# Redesigning a minibinder for a pyridoxamine 5'-phosphate oxidase family protein

Our target was a pyridoxamine 5'-phosphate oxidase family protein from Halorubellaceae.

The target sequence: MADVRSVSLTATEIEGFLGDGGTGVLAVARDDEPYAFPVSYGFDADDGEFYLRLGYDDDSAKAAFVDEPCPAQLVVYEEATDGDGSLDIKSVVATGDLVRIPKDELTPEDVERLGKARTPEFEVWEQAKADIEFTVNKLVPESITGRRNVSERADSSV

The starting minibinder: RLSREEIVKEAEEFIRESYREAKKSGNKAKAEDKSLEYILYLGGYSPDKELARILLEIYYEFVRR

Backbone model:
């Protein structure tokens, strides 16, 4: 077997990894057809929920998958180098239901959490100014699991 | 960096301009989305529950008219 070691993250390590927001991949499915796309998320450790703004351009198939509460997974992944040059991979998978938050039912807490998704200057803000409609959603996890995989880089010791 | 009062002023001006533009184009939904995106940006810029409440009240004041 390869030199990959895999261990589970504790709840504290998961919270530290997620922080109050970041980027990941949201996966949904309909009629056995998978659909996945990059997202920015806010995370609130107190309620264990993720907060999303999902943008839709003119030909986005995304709308057909997220029109109503649906099962979803959010995958957050990060690579890092250990002190000995080994590649350290951390990932978190949140599995649960993706639900819409009506824009007329937002709370001040929602504003803060959604604001953590990322800065508009990175990408989405300029698109929202142009032509992109969006929905406000949250992922309500049934489970959040984390793993740490350490693999030795074959050529790092030379 | 910006004070709470300065952020509120920026939000009101941005939203007012967005609705003025929407009146010309007839696309109220676009102005609502632009305004909300800006409110969410400002809420993330300086995390402050009172500011988030104020920003949300400003947004709803414009949407509900």
């Amino acid at each position: 077997m390869a030199d990959v070691r895999s261990v589970s993250l504790t709840a504290t390590e998961i919270e530290g990894f997620l922080g109050d927001g970041g980027t990941g991949v949201l996966a949904v499915a309909r009629d056995d057809e998978p659909y996945a796309f990059p997202v920015s998320y806010g995370f609130d450790a107190d309620d264990g929920e993720f907060y999303l703004r999902l943008g839709y351009d003119d030909d986005s198939a995304k709308a057909a998958f997220v029109d109503e509460p649906c099962p979803a997974q959010l995958v957050v992944y990060e690579e890092a180098t250990d002190g000995d040059g080994s590649l350290d991979i951390k990932s978190v998978v949140a599995t649960g239901d993706l639900v819409r938050i009506p824009k007329d039912e937002l709370t001040p807490e929602d504003v803060e959490r959604l604001g953590k998704a990322r800065t508009p200057e990175f990408e989405v803000w300029e698109q929202a100014k142009a032509d992109i409609e969006f929905t406000v959603n949250k992922l309500v996890p049934e489970s959040i699991t984390g793993r740490r995989n350490v693999s030795e880089r074959a050529d790092s010791s030379v | 960096r910006l004070s709470r009062e300065e952020i509120v002023k920026e939000a009101e001006e941005f939203i007012r301009e967005s609705y003025r533009e929407a009146k010309k184009s007839g696309n109220k939904a676009k102005a609502e989305d632009k305004s909300l995106e800006y409110i969410l940006y400002l809420g993330g810029y300086s995390p402050d529950k009172e500011l988030a409440r104020i920003l949300l009240e400003i947004y709803y004041e414009f949407v509900r008219r």

Every structure and every effect on binding here came from a computational prediction, and none from a laboratory measurement.

## Round 1: Lys34Leu and Leu40Phe

We began in the binder's second helix, with Lys34Leu and Leu40Phe. Lys34 had only grazed the target's Ala128 and Lys129, while Leu40 lay against its Arg53, Val111 and Leu114.

Predicted affinity went up, and both substitutions were carried forward. Leu34 met the target's Trp125 and Ala128. Phe40 kept the leucine's partners and also reached the target's Leu106, Phe134 and Val136. The ring probably filled this largely hydrophobic patch more completely, though we could not divide the credit between the two changes.

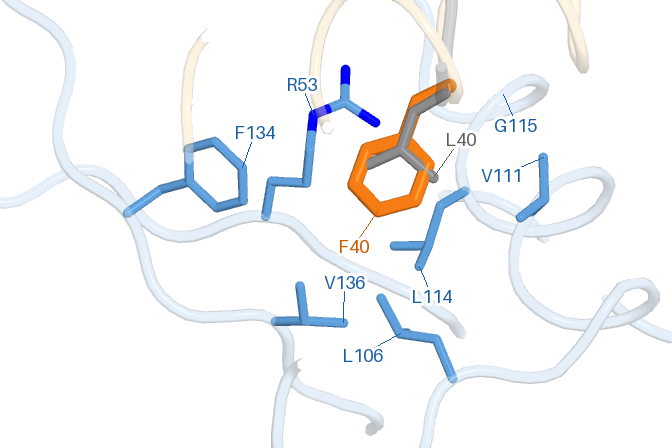
Leu40Phe, with the old side chain in gray, the new one in orange and target residues, including Leu106, Leu114 and Phe134, in blue. Throughout, dashed lines are the polar contacts of just the one model drawn; some don't hold up in repeat predictions, and the text doesn't count them.

## Round 2: Glu37Arg and Leu56Arg

Next, two binder residues became arginine. Glu37, in the second helix, had formed a salt bridge with target Arg53 and touched Ile132 and Phe134. Leu56, in the third, had rested on the target's Leu106, Thr107, Pro108 and Val111.

This variant was predicted to be sharply affinity-lowering, and it was dropped. It could not be placed reliably on the target. Arg37 may have repelled target Arg53, and Arg56 may have brought a charge into a mostly nonpolar contact.

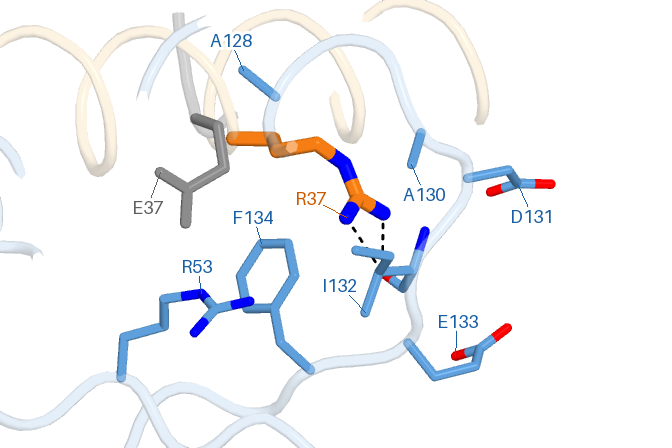
Glu37Arg, shown with target Arg53, Ile132 and Phe134.

## Round 3: Glu37Ala and Ile39Val

Here Glu37Ala removed the binder's salt bridge partner for target Arg53, and Ile39Val shortened a second-helix residue that leaned on target Val111.

Relative to the best design so far, the pair greatly weakened the predicted association and was set aside. No dependable binding arrangement emerged. Losing the charge pair, loosening the hydrophobic contact, or both could have been responsible.

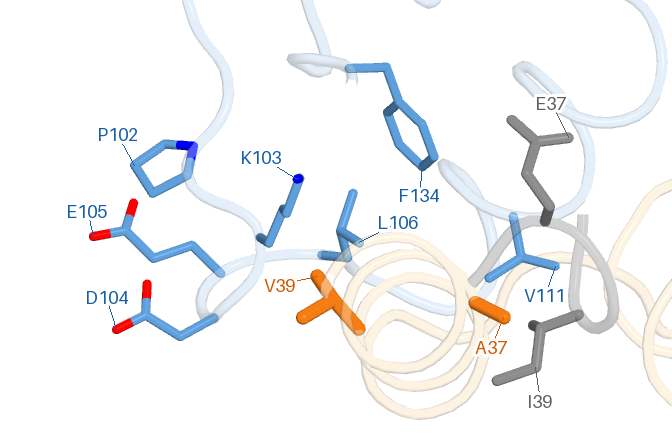
Glu37Ala and Ile39Val laid onto the earlier design's pose, with target Leu106, Val111 and Phe134.

## Round 4: Glu37Ser and Lys49Arg

Binder Glu37, still paired with target Arg53, now became serine. Alongside it came Lys49Arg in the third helix, where the lysine had touched target Glu109 and made a backbone hydrogen bond to Glu112.

When it came to this pair, predicted binding stayed about where it was, and neither change was kept. Ser37 hydrogen-bonded to target Arg53, and Arg49 formed salt bridges with target Glu109 and Glu112, while binder Lys30 lost its bond to the backbone of target Ala130. Perhaps a small polar residue could stand in for glutamate, or perhaps the new salt bridges offset a loss.

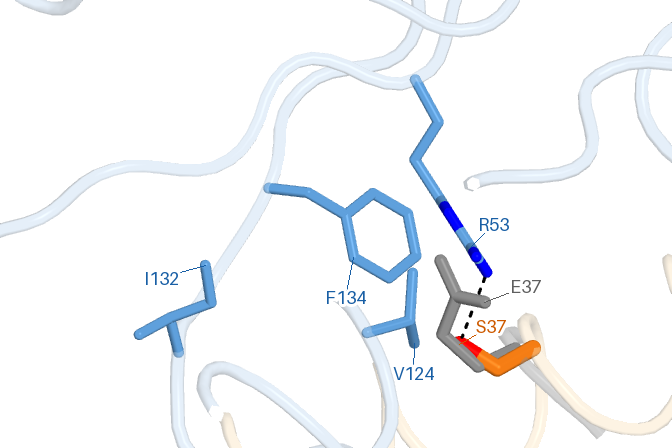
Glu37Ser, shown with target Arg53, Val124, Ile132 and Phe134.

## Round 5: Lys49Leu

This round changed only binder Lys49, beside the target's Glu109 and Glu112, and made it leucine.

Against the target, the Lys49Leu form was predicted to perform better than the best design so far, and it took that place. Leu49 lay against target Pro108, Glu109 and Glu112 and kept the backbone hydrogen bond, although binder Lys30 again let go of target Ala130. You might have expected two glutamates to prefer a positive neighbor. But the proline ring and the glutamates' carbon stems offered nonpolar surface, which leucine seemed to use well.

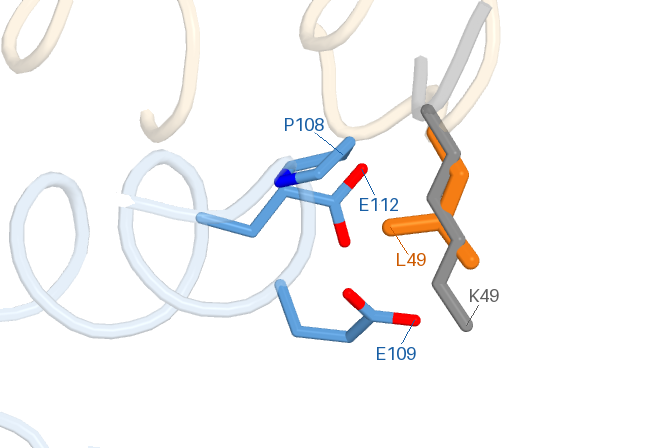
Lys49Leu beside target Pro108, Glu109 and Glu112.

## Round 6: Ile39Ala

Ile39Ala cut a binder side chain that rested on target Val111 down to a methyl group.

The calculation suggested much poorer binding, so isoleucine stayed. Ala39 scarcely reached Val111, and binder Asp48 and Leu49 lost their backbone hydrogen bonds to target Glu112. This substitution came alone, so we could assign the effect to it. The isoleucine's bulk probably helped seat this part of the binder.

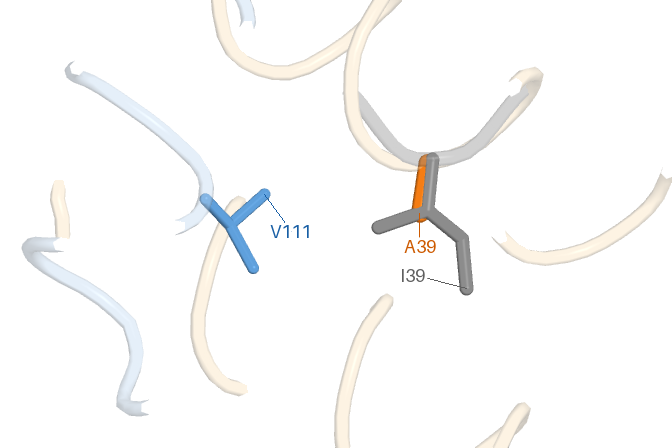
Ile39Ala beside target Val111.

## Round 7: Leu56Val and Tyr60Val

Two residues of the binder's third helix became valine. Leu56 had covered the target's Leu106, Thr107, Pro108 and Val111. Tyr60 had lain against target Asp104 and hydrogen-bonded to the backbone of Lys103 and Leu106.

Predicted affinity fell steeply, and the pair was discarded. Val56 retained only target Val111, Val60 made no lasting contact, and binder Asp33 lost its bond to the backbone of target Phe134. Valine was probably too short, and its branching suits helices poorly, but neither position was tested alone.

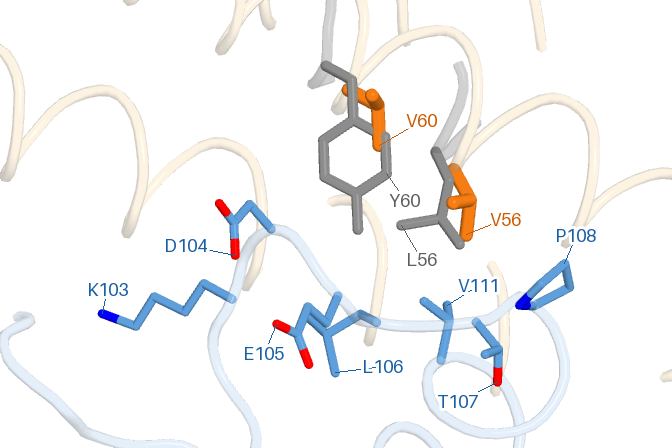
Leu56Val and Tyr60Val, with target residues Lys103 through Pro108 and Val111.

## Round 8: Glu37Leu and Arg53Met

Take care here, because both chains had an Arg53. Glu37Leu replaced the binder residue that paired with the target's Arg53 and touched its Trp125 and Phe134. Arg53Met replaced the binder's own arginine, which lay in the third helix against target Pro108.

The prediction marked this variant as strongly affinity-lowering, and it went no further. With no trustworthy model of the complex, the missing salt bridge was a plausible cause, but the methionine could not be excluded.

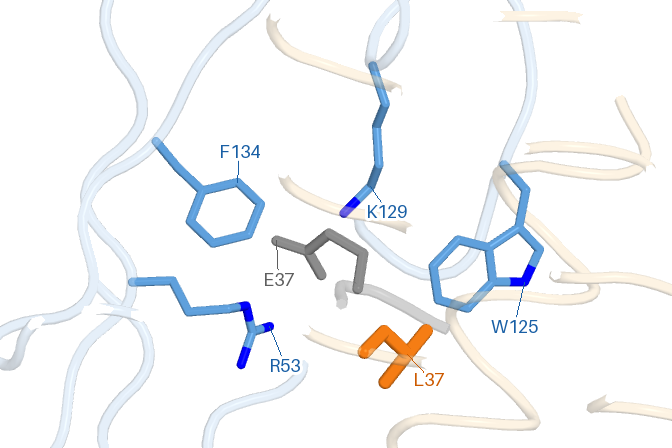
Glu37Leu laid onto the earlier design's pose, with target Arg53, Trp125 and Phe134.

## Round 9: Ala52Tyr

Ala52Tyr put a large ring in the binder's third helix, where alanine had sat against target Pro108 and Val111.

Compared with the best design so far, it hardly altered the predicted association, and alanine remained. Tyr52 kept those partners and added target Glu112, and binder Lys30 bonded to the backbone of target Lys129. Meanwhile, binder Asp48 and Leu49 lost their backbone bonds to Glu112. Gains and losses may have cancelled.

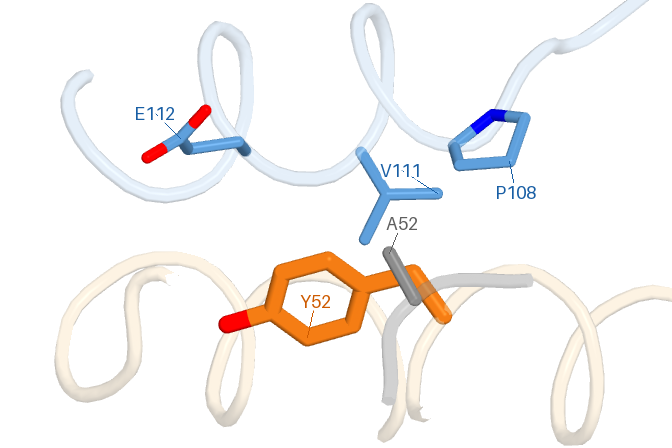
Ala52Tyr, shown with target Pro108, Val111 and Glu112.

## Round 10: Tyr41Ser

Tyr41Ser removed a ring from the binder's second helix, at a position with no consistent target contact.

For this substitution, modelled binding stayed roughly level, and it was not adopted. Serine found no regular partner either. Binder Leu36 and Glu37 slipped off target Phe134, apparently at little cost.

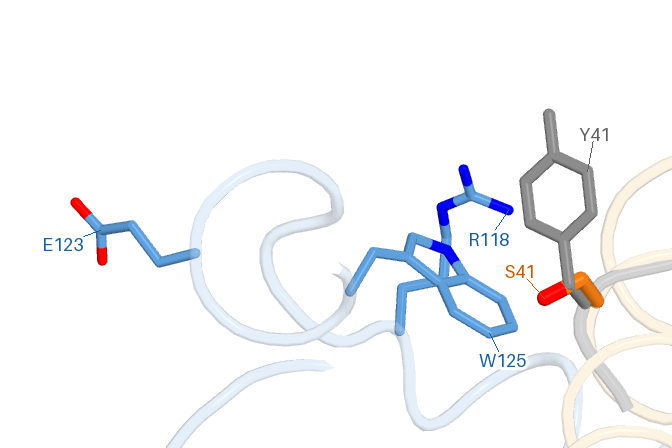
Tyr41Ser, shown with target Arg118, Glu123 and Trp125.

## Round 11: Phe40Met and Tyr45Phe

Phe40Met replaced the binder ring nestled among the target's Arg53, Leu106, Val111, Leu114, Phe134 and Val136. Tyr45Phe, further along the second helix, changed a residue without a stable target contact.

This form was predicted to perform far worse than the best design so far and was rejected. Met40 held on to only target Arg53, Leu114 and Phe134, and Phe45 stayed unengaged. Binder Gly44 gained a backbone bond to target Lys116, but Ile39 came away from target Val111 and Leu49 from Pro108. The likelier explanation was that a flexible chain filled the patch less well than a broad ring.

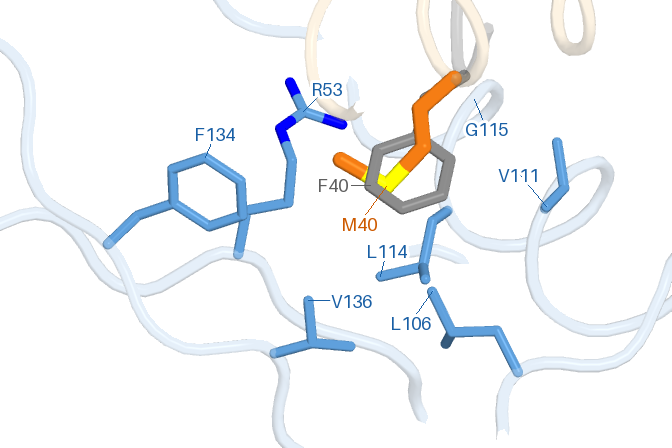
Phe40Met among target Arg53, Leu106, Val111, Leu114, Phe134 and Val136.

## Round 12: Leu36Thr and Leu56Lys

Two binder leucines now became threonine and lysine. Leu36, in the second helix, had touched target Lys103, Leu106 and Phe134, while Leu56 had covered target Leu106 through Pro108, plus Val111.

Modelling suggested far poorer binding, so both leucines stayed. The variant's position on the target was uncertain. Both leucines had met target Leu106, and making them polar plausibly disrupted a shared hydrophobic surface.

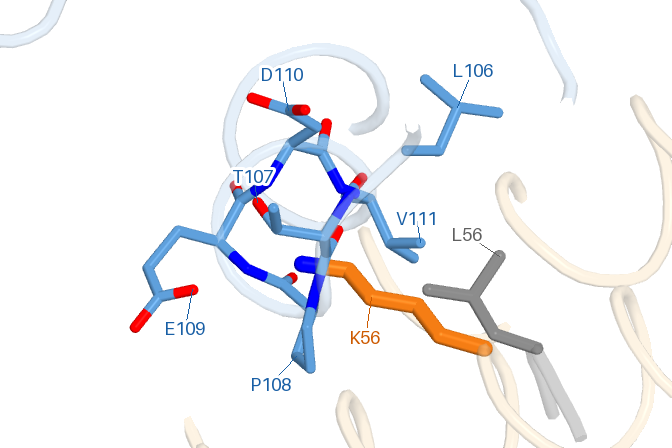
Leu56Lys laid onto the earlier design's pose, with target Leu106, Pro108 and Val111.

## Round 13: Asp48Ala and Ala52Leu

Asp48Ala changed a binder loop residue that made a backbone hydrogen bond to target Glu112. Ala52Leu enlarged the side chain facing target Pro108 and Val111.

Predicted affinity went down a long way, and neither substitution was retained. There was no reliable complex to inspect. Since tyrosine had been tolerated at position 52, size alone was an unlikely explanation. Aspartate often stabilizes the start of a helix, so Asp48 may have helped shape the binder.

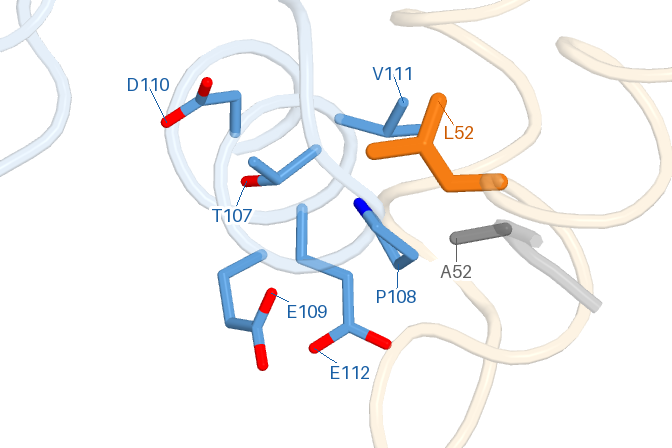
Ala52Leu laid onto the earlier design's pose, with target Pro108, Val111 and Glu112.

## Round 14: Glu37Tyr and Tyr59Thr

Glu37Tyr placed a ring where the binder's glutamate had met target Arg53, Trp125 and Phe134. Tyr59Thr removed one from the third helix, where it had just brushed target Lys103.

The pair was computed to be severely affinity-lowering and was left behind. Again, no convincing placement emerged. Of the replacements tried at position 37, only serine, which still bonded to target Arg53, had appeared in a tolerated variant. That hinted at a need for a well-placed polar partner, although each had come with a second substitution.

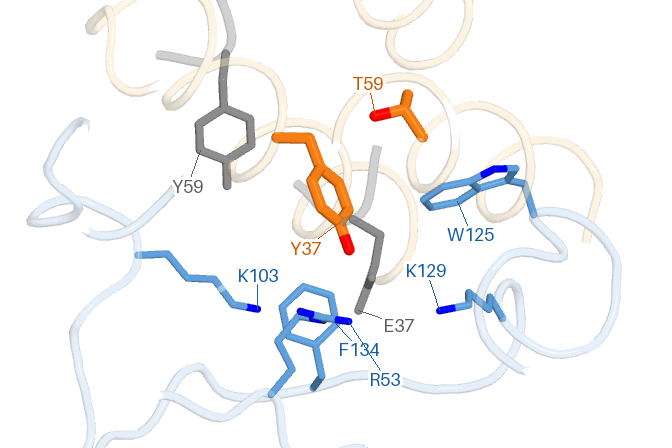
Glu37Tyr and Tyr59Thr laid onto the earlier design's pose, with target Arg53, Lys103 and Trp125.

## Round 15: Gly43Met and Tyr60Asp

Gly43Met added a side chain where the binder's second helix had skimmed target Val111 and Glu112. Tyr60Asp replaced the ring that touched target Asp104 and bonded to the neighboring backbone.

Relative to the best design so far, these changes weakened the predicted association and were not kept. Met43 reached target Val111, Glu112 and Gly115, but Asp60 had no steady partner, and binder Ile39 and Phe40 lost touch with target Val111 and Leu106, respectively. A short acid probably sat poorly near target Asp104, and the methionine may also have displaced its neighbors.

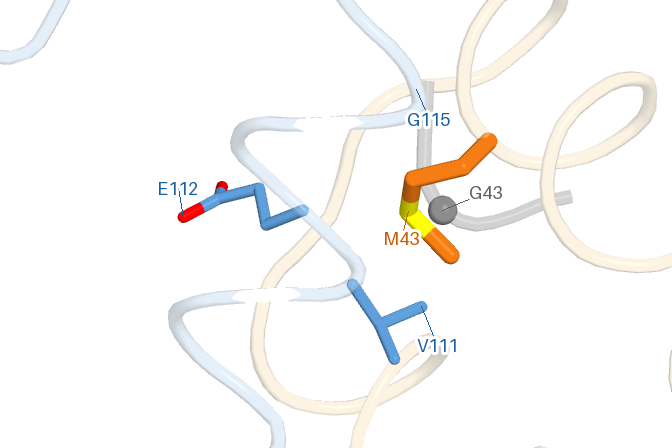
Gly43Met beside target Val111, Glu112 and Gly115.

## Round 16: Tyr38Glu and Phe40Ala

Tyr38Glu and Phe40Ala replaced two rings in the binder's second helix. Tyr38 had leaned on target Trp125, and Phe40 had occupied the patch around target Leu114 and Phe134.

With this pair, predicted binding got much worse, and both rings stayed. The complex could not be modelled with confidence. Alanine presumably left the patch unfilled, and glutamate would have offered the tryptophan less nonpolar surface.

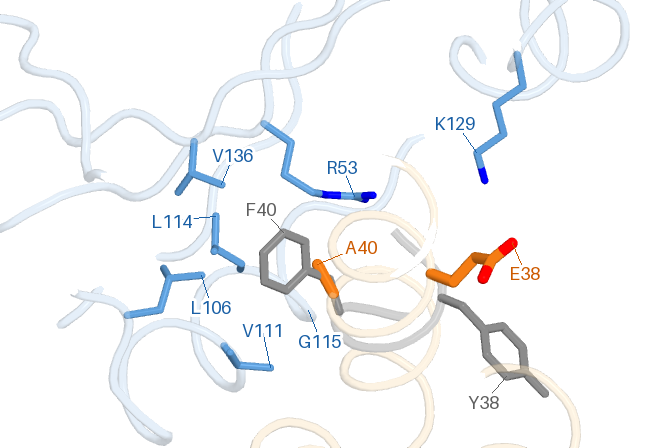
Phe40Ala and Tyr38Glu, with target Arg53, Leu106, Val111, Leu114 and Lys129.

## Round 17: Leu56Phe and Tyr60Glu

Back in the binder's third helix, Leu56Phe enlarged the residue lying across target Leu106, Thr107, Pro108 and Val111. Tyr60Glu replaced the ring beside target Asp104.

This form was expected to perform far below the best design so far and was dropped. Phe56 kept the leucine's partners, but Glu60 made no persistent contact. Binder Phe40 lost target Leu106, and binder Asp33 and Asp48 lost hydrogen bonds to the target. Repulsion from Asp104 was again plausible, as was a shift caused by the larger Phe56.

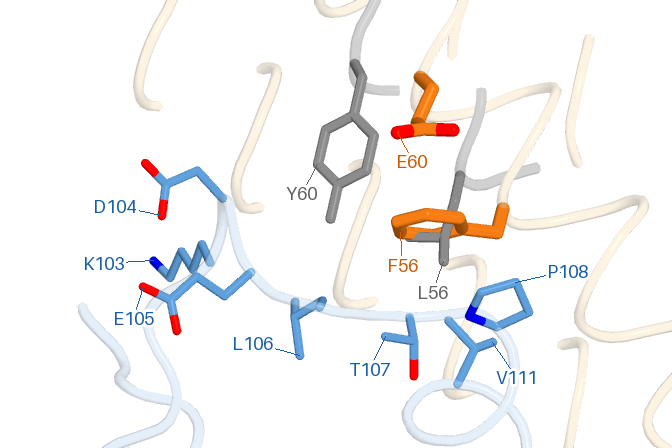
Leu56Phe and Tyr60Glu, with target Asp104, Leu106, Pro108 and Val111.

## Round 18: Tyr19Phe and Tyr60His

Tyr19Phe changed a residue in the binder's first helix that had no regular target contact. Tyr60His changed the ring that rested on target Asp104 and bonded to the backbone of Lys103 and Leu106.

The prediction suggested better binding, and both substitutions joined the best design so far. Phe19 remained out of steady contact, and His60 lay against Asp104 without the tyrosine's hydrogen bonds, so those bonds appeared dispensable. A compact ring may have suited this acidic spot, but the contacts did not explain the gain, and Phe19 could have contributed indirectly.

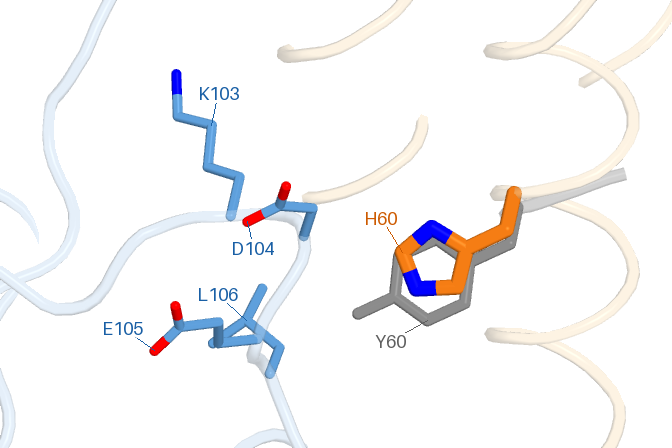
Tyr60His beside target Lys103, Asp104, Glu105 and Leu106.

## Round 19: Gly44Lys

Gly44Lys added a long, charged side chain to the binder's second helix, where glycine had lightly touched target Gly115 and Lys116.

Predicted affinity stayed about the same, and glycine was retained. Lys44 settled against target Gly115, while binder Phe40 lost contact with target Val136, possibly an even trade.

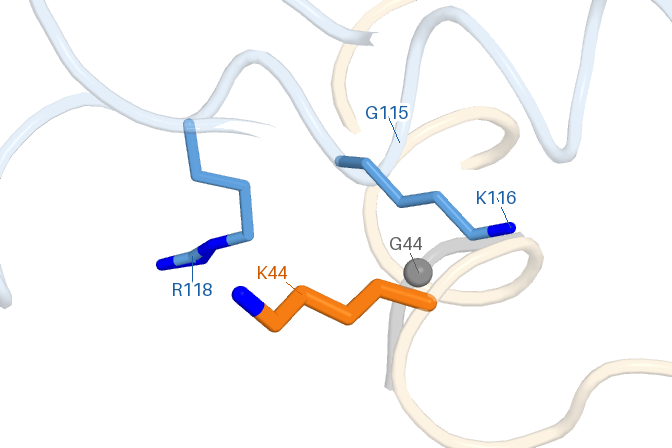
Gly44Lys, shown with target Gly115, Lys116 and Arg118.

## The design with Tyr19Phe, Lys34Leu, Leu40Phe, Lys49Leu and Tyr60His

The best design overall came from round 18 and carried these five substitutions. It was predicted to bind far better than the starting design, and its interface was modelled with confidence.

Its sequence: RLSREEIVKEAEEFIRESFREAKKSGNKAKAEDLSLEYIFYLGGYSPDLELARILLEIYHEFVRR

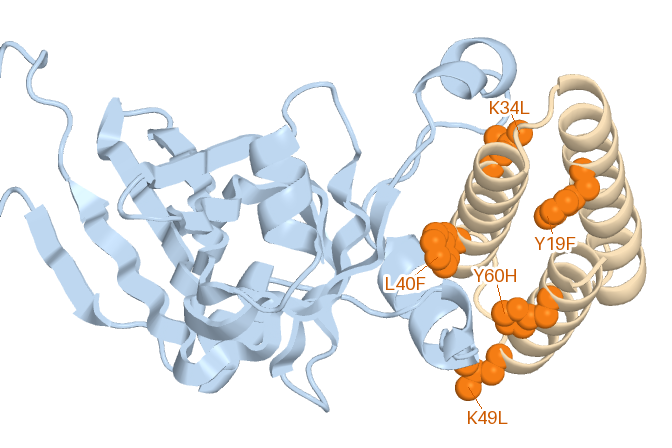
The whole final complex, with the target in pale blue, the binder in pale orange and side chains that differ from the start as orange spheres.

So what did this target want from a binder? The predictions favored a hydrophobic face built from the second and third helices. Binder Phe40 supplied a broad ring, with Leu36, Ile39 and Leu56 around it, together covering the target's Leu106, Pro108, Val111, Leu114 and Phe134. At binder position 49 they favored leucine over a positive charge, despite the nearby glutamates.

Around that face, the favored design paired binder Glu37 with target Arg53 and binder Asp33 with target Lys103. It also set one ring, Tyr38, against target Phe122 and Trp125, and another, His60, against target Asp104. Binder positions 41, 44 and 52 each accepted a very different side chain with little predicted effect.

The predictions argued most directly against shrinking binder Ile39 to alanine. With less certainty, because the substitutions came in pairs, they also argued against giving up the ring at 40, putting polar residues at 36 or 56, putting an acid or valine at 60, and replacing Glu37 with a positive, nonpolar or aromatic side chain.